# Substitutions in a minibinder against the At5g08430 SWIB/MDM2 domain

The target is the SWIB/MDM2 domain of the uncharacterized Arabidopsis thaliana protein At5g08430.

Target sequence: RFEFVGWGSRQLIEFLHSLGKDTSEMISRYDVSDTIAKYISKEGLLDPSNKKKVVCDKRLVLLFGTRTIFRMKVYDLLEKHYKE

Starting binder sequence: NKKKKKLKIMIKIIKIILKILKKYFKSPELIALNKRMLKKREGKEEASEEDEFQFLLFQQHVSKEIKKLKAQ

Predicted structure:
Amino acid sequence: RFEFVGWGSRQLIEFLHSLGKDTSEMISRYDVSDTIAKYISKEGLLDPSNKKKVVCDKRLVLLFGTRTIFRMKVYDLLEKHYKE
Amino acid sequence: NKKKKKLKIMIKIIKIILKILKKYFKSPELIALNKRMLKKREGKEEASEEDEFQFLLFQQHVSKEIKKLKAQ
Repeated sequence: RFEFVGWGSRQLIEFLHSLGKDTSEMISRYDVSDTIAKYISKEGLLDPSNKKKVVCDKRLVLLFGTRTIFRMKVYDLLEKHYKE
Repeated sequence: NKKKKKLKIMIKIIKIILKILKKYFKSPELIALNKRMLKKREGKEEASEEDEFQFLLFQQHVSKEIKKLKAQ
């Protein structure tokens, strides 16, 4: 379904590269999820009327394929982006 | 019979939890988060919304790792 570049999908690896992260070695699923959660906060992507929702920017739409996600689902949405 | 089997499974889960805790308690960020959450429970400090969410992420990770190992 996804093209994989090492341990992660192309979309995930490219997202992490855009943040300057070194992906040559596998990053734990917690650390990847935490990186994205911190990106969401830093870029101000939480819906101001409902802080449980994220309004995805261009980078997150490339990764998740949708304009709106629930903040608490970030970990689960990433599961398909790991090769195993 | 069944009591011994349930105890053995519980001990295995506890060992998995301890292994995960050892790995993540070597992280300065998670150590600091845990200290802030303990102070919140003691009423000495308020936890930020970001701290609450970071702790939720850690709980999701631990839960998924336990499920993965139980399915082996």

All structures and outcomes here are computed predictions, and none has been tested by experiment.

1. What does Y24→W do in the binder's first helix? This mutant probably ranks lower, so the starting design remains the parent sequence. Binder Y24 has no stable contact with the target, and with tryptophan the complex cannot be modelled reliably. The contacts do not explain why.

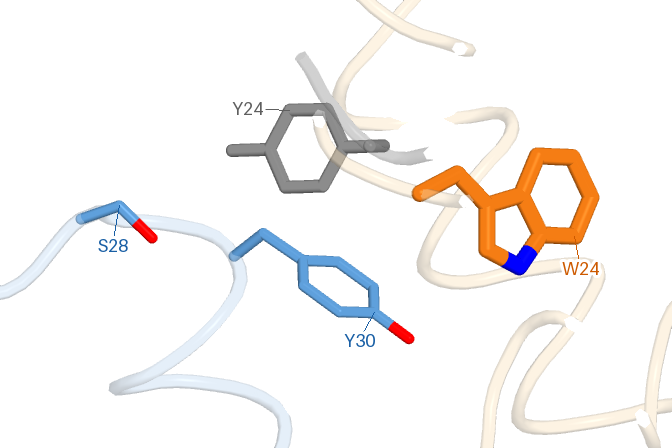
Binder Y24→W near target S28 and Y30, with the old side chain in gray, the new one in orange and target residues in blue. The close-ups each come from a single predicted structure, whose polar contacts are dashed; the text goes by what most predictions agree on, which may be fewer bonds.

2. How does E50→Q fare in the binder's third helix? It ranks far higher, and the mutant becomes the parent sequence. Binder E50 hydrogen-bonds to target S41, whereas Q50 bonds to the backbone of target A37, its amide supplying a donor that glutamate lacks. Binder E49 also gains a salt bridge to target R71 and binder F53 meets target I40, which suggests that the helix sits more snugly.

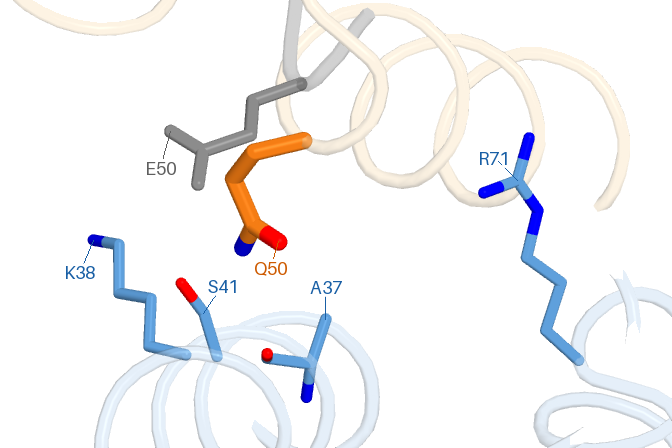
Binder E50→Q with target A37, K38, S41 and R71.

3. What follows from pairing K40→E in the binder's second helix with E49→D in its third? The pair is predicted to be harmless, but brings no gain and is not kept. Neither side chain at position 40 holds a contact with the target. The shorter D49 forms its salt bridge with target K51 instead of R71, while making a backbone hydrogen bond to R71. Binder E52 takes over the bridge to R71, but binder L30 and L57 leave target Y30, so gains and losses may cancel.

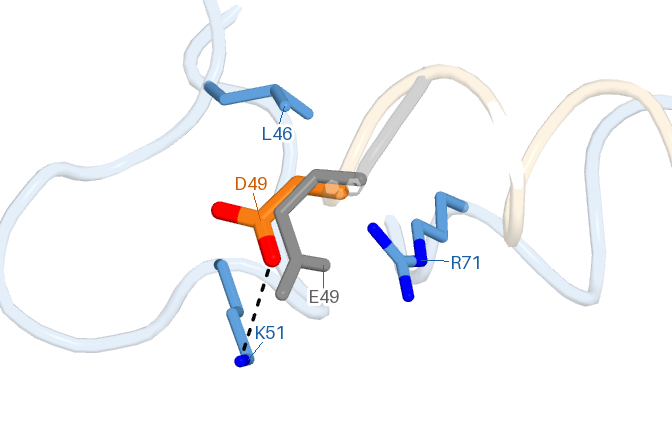
Binder E49→D with target L46, K51 and R71.

4. Does F53→W, in the binder's third helix, change the ranking? The mutant ranks about level with the parent sequence, which stays. Binder F53 lies against target A37, I40, R71 and V74. The larger tryptophan exchanges V74 for target L46 and donates a hydrogen bond to the R71 backbone, but the salt bridge from binder E49 to R71 disappears. This largely nonpolar patch seems to accept either ring.

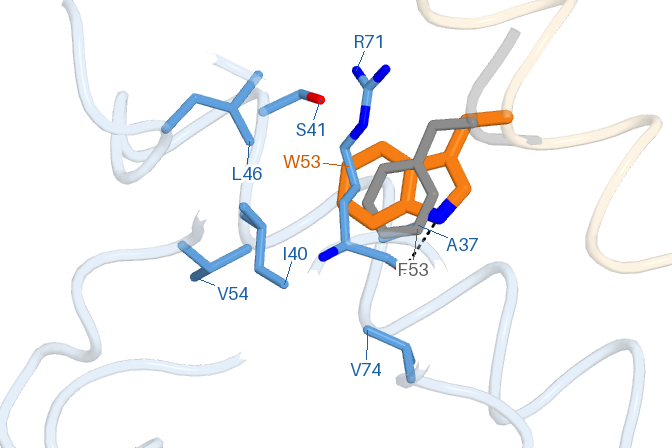
Binder F53→W with target A37, I40, S41, L46, V54, R71 and V74.

5. What happens when the binder's third helix takes both E49→Q and F58→R? The combination is predicted to be very harmful and is dropped. In the parent sequence, E49 pairs with target R71 and F58 rests on target Y30, while the mutant has no dependable placement on the target. Removing the acid and putting a charge where a ring meets Y30 could each contribute, and this mutant cannot separate them.

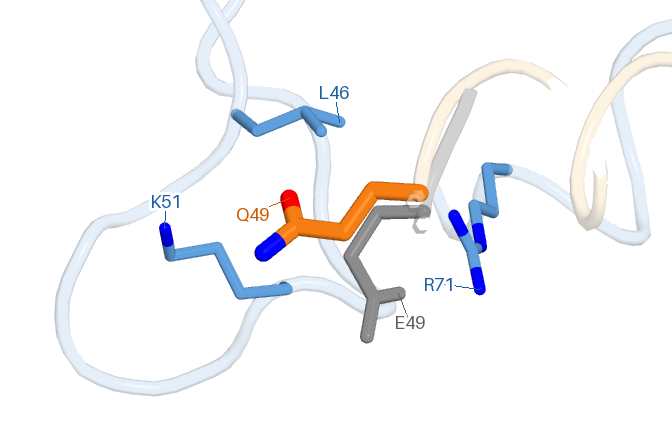
Binder E49→Q with target L46, K51 and R71.

6. Where do Q50→E and F53→N, both in the third helix, leave the binder? It ranks far higher, and both substitutions enter the parent sequence. The restored E50 forms a salt bridge with target K38 in place of the bond to the A37 backbone, while N53 gives up the ring's packing and only grazes target R71. In the second helix, binder L33 meets target Y30 and binder R36 pairs with target D31, although binder K40 comes close to the like charge of target K38. This mutant differs from the start only by F53→N, so that substitution accounts for the gain over the start, perhaps by letting the binder settle differently.

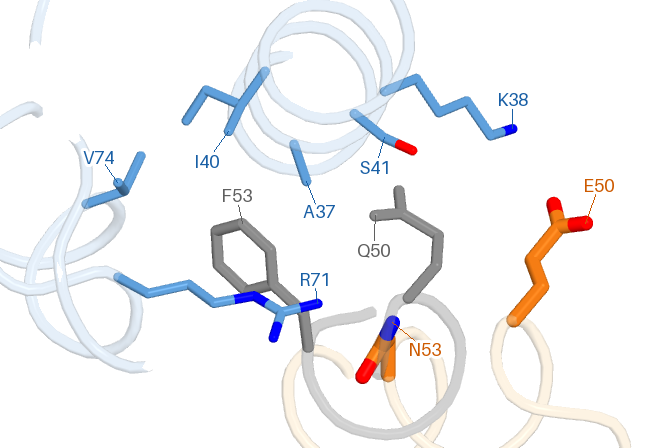
Binder Q50→E and F53→N with target A37, K38, I40, S41, R71 and V74.

7. What is the effect of E29→H in the binder's second helix together with F58→V in its third? The mutant ranks far lower and is discarded. Position 29 only brushes target S28 before and after, and V58 actually sits more firmly against target Y30 than F58 does. The cost may lie elsewhere, since binder R36 loses its salt bridge to target D31 and binder Q54 its hydrogen bond to target D34. Neither substitution can be blamed alone.

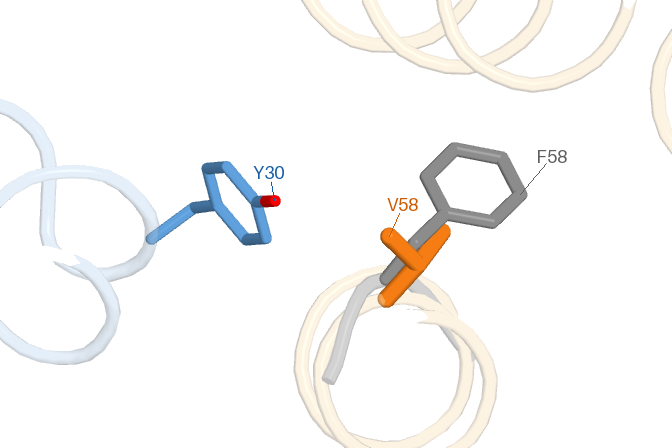
Binder F58→V beside target Y30.

8. How does the binder respond to K40→E combined with N53→W? The pair is predicted to be helpful and is carried forward. E40 makes no lasting contact, but it removes the positive charge near target K38. W53 covers target A37, I40, L46 and R71, a patch that asparagine hardly reaches. Binder L56 and Q60 also engage target M72, and binder F58 settles on target Y30. Both reduced repulsion and added burial are plausible causes, though neither is isolated. Each new residue appears earlier in a mutant that gains nothing, so context seems to matter.

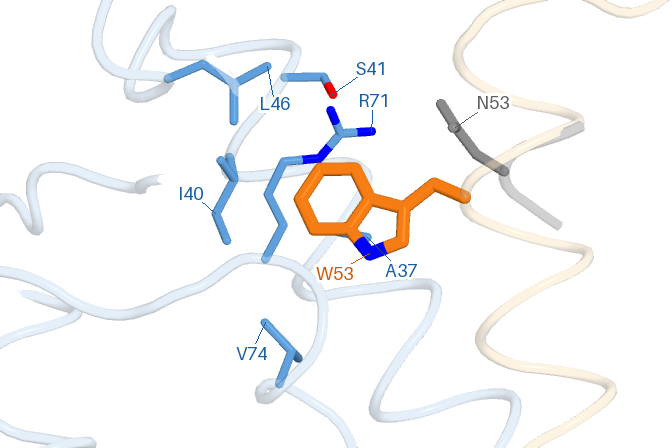
Binder N53→W with target A37, I40, S41, L46, R71 and V74.

9. What comes of Y24→N in the binder's first helix? It is predicted to be harmless, with the ranking about unchanged, and is not adopted. Neither residue has a persistent contact with the target. Elsewhere, binder E49 gains a salt bridge to target K51 and binder W53 a hydrogen bond to the target R71 backbone, showing that extra modelled contacts need not lift a design.

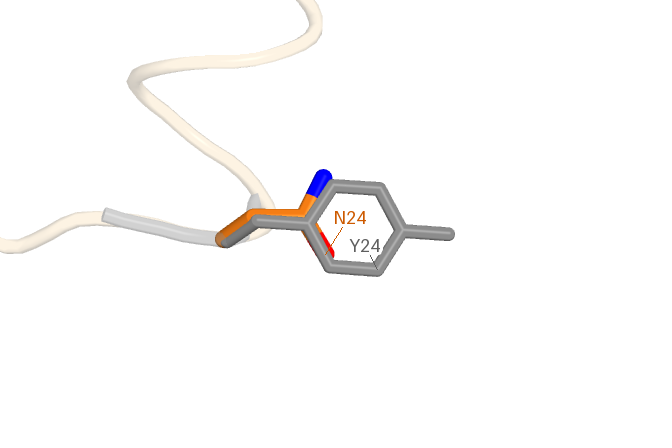
Binder Y24→N, with no target residue near enough to draw.

10. How do E49→Q and H61→F, both in the binder's third helix, compare with the parent sequence? The mutant ranks neither clearly higher nor lower and is set aside. Position 49 only skims target R71 with either side chain. F61 keeps the histidine's packing against target R29, Y30 and Y75 but cannot hydrogen-bond to Y75, and binder Q60 loses its bond to the target M72 backbone. The fit of the ring at position 61 may matter more than its hydrogen bond.

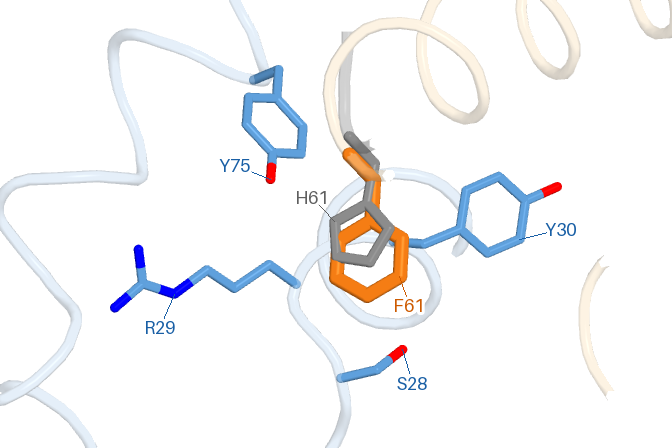
Binder H61→F with target S28, R29, Y30 and Y75.

11. What if the binder's third helix carries W53→I and L57→F? Together they are predicted to be harmless, though no improvement, so the parent sequence stands. I53 still touches target A37, I40 and L46 but lets go of R71. Position 57 keeps target S33 and shifts from target Y30 and D34 to A37 and V74. The larger residue at 57 may make up for the smaller one a helical turn away.

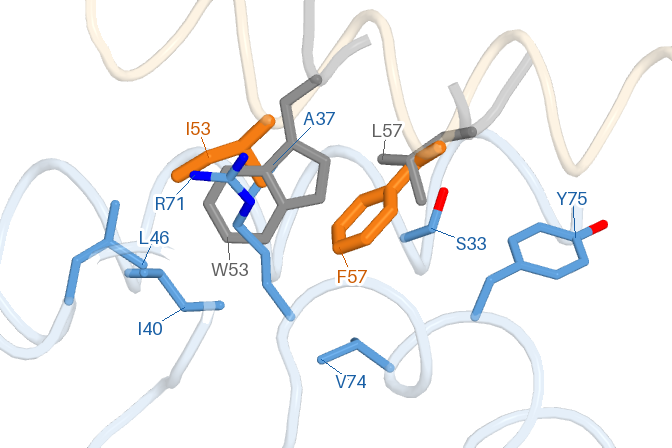
Binder W53→I and L57→F with target S33, A37, I40, L46, R71, V74 and Y75.

12. What results from R36→Y in the binder's second helix plus Q60→V in its third? This pair is predicted to be harmful and is not retained. Tyrosine cannot replace the salt bridge from R36 to target D31, and makes only glancing contact with target K38. Valine stays against target Y75 but has no amide to bond with the target M72 backbone. Either lost polar contact could explain the decline.

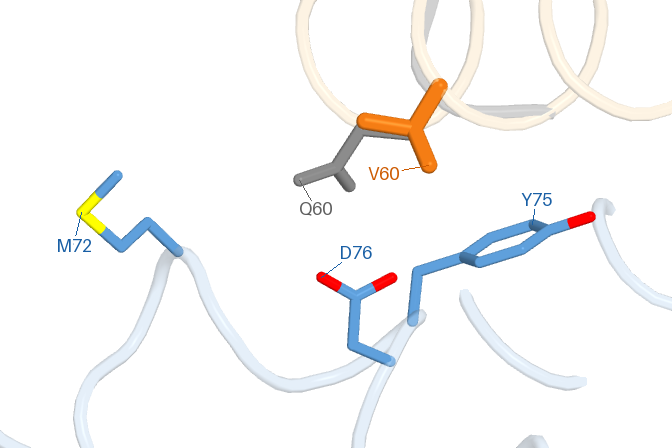
Binder Q60→V with target M72, Y75 and D76.

13. Where does a binder with W53→K and H61→W rank? It falls far lower, leaving the parent sequence in place. Binder W53 normally covers the patch around target I40, and binder H61 fits against target R29, Y30 and Y75. The mutant's modelled position is too uncertain to assign contacts. Lysine may suit the nonpolar patch poorly, and tryptophan may be too bulky at 61, but their effects are not separated.

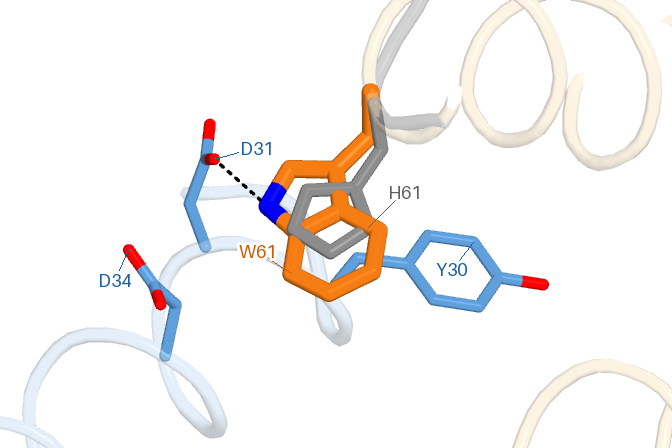
Binder H61→W with target Y30, D31 and D34, the old binder laid onto the new pose.

14. What do E49→Q and Q60→V do together in the binder's third helix? They are predicted to be very harmful and are not kept. In the parent sequence, E49 hardly reaches target R71, while Q60 bonds to the target M72 backbone and leans on target Y75. No trustworthy arrangement emerges for the mutant. E49→Q is tolerated in mutant 10 and both mutants with Q60→V rank lower, which casts suspicion on valine, although it is never tested alone.

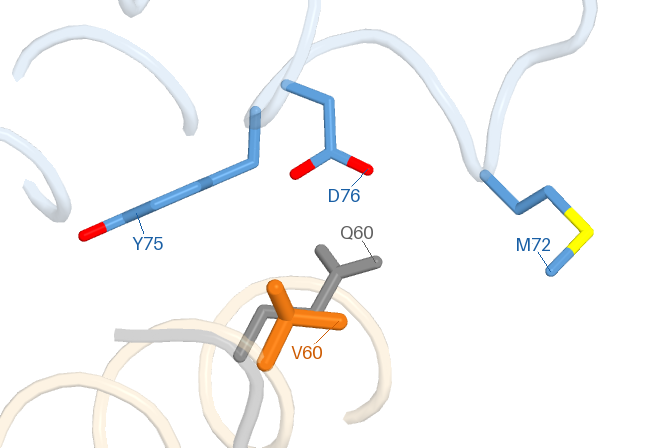
Binder Q60→V near target M72, Y75 and D76.

The best design overall is mutant 8, which ranks far higher than the start and has a confidently predicted interface. Because position 50 returns to glutamate, its net substitutions are K40→E and F53→W.

Final binder sequence: NKKKKKLKIMIKIIKIILKILKKYFKSPELIALNKRMLKEREGKEEASEEDEWQFLLFQQHVSKEIKKLKAQ

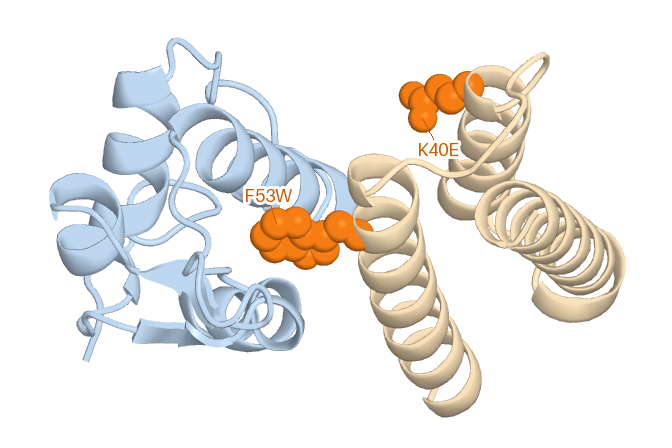
The whole final complex, with the target in pale blue, the binder in pale orange and side chains that differ from the start as orange spheres.

The predictions favor an interface carried mainly by the binder's third helix. In the final setting, binder position 53 suits a hydrophobic side chain against target A37, I40 and L46, either tryptophan or isoleucine accompanied by F57. Bulk there is not always an advantage, since asparagine outranks phenylalanine in the starting sequence. Nonpolar binder L33, L57 and F58 gather around target Y30, and binder position 61 suits a ring the size of histidine or phenylalanine.

Around this core, the predictions favor complementary polar partners: binder R36 with target D31, binder E50 with target K38, binder Q54 with target D34, binder Q60 with the target M72 backbone, and binder K64 with target D76 and E79. They argue against a positive binder residue at 40 when it lies near target K38, and against tyrosine at 36, lysine at 53, arginine or valine at 58, valine at 60 and tryptophan at 61. Each of these cautions comes from paired substitutions, so each remains tentative.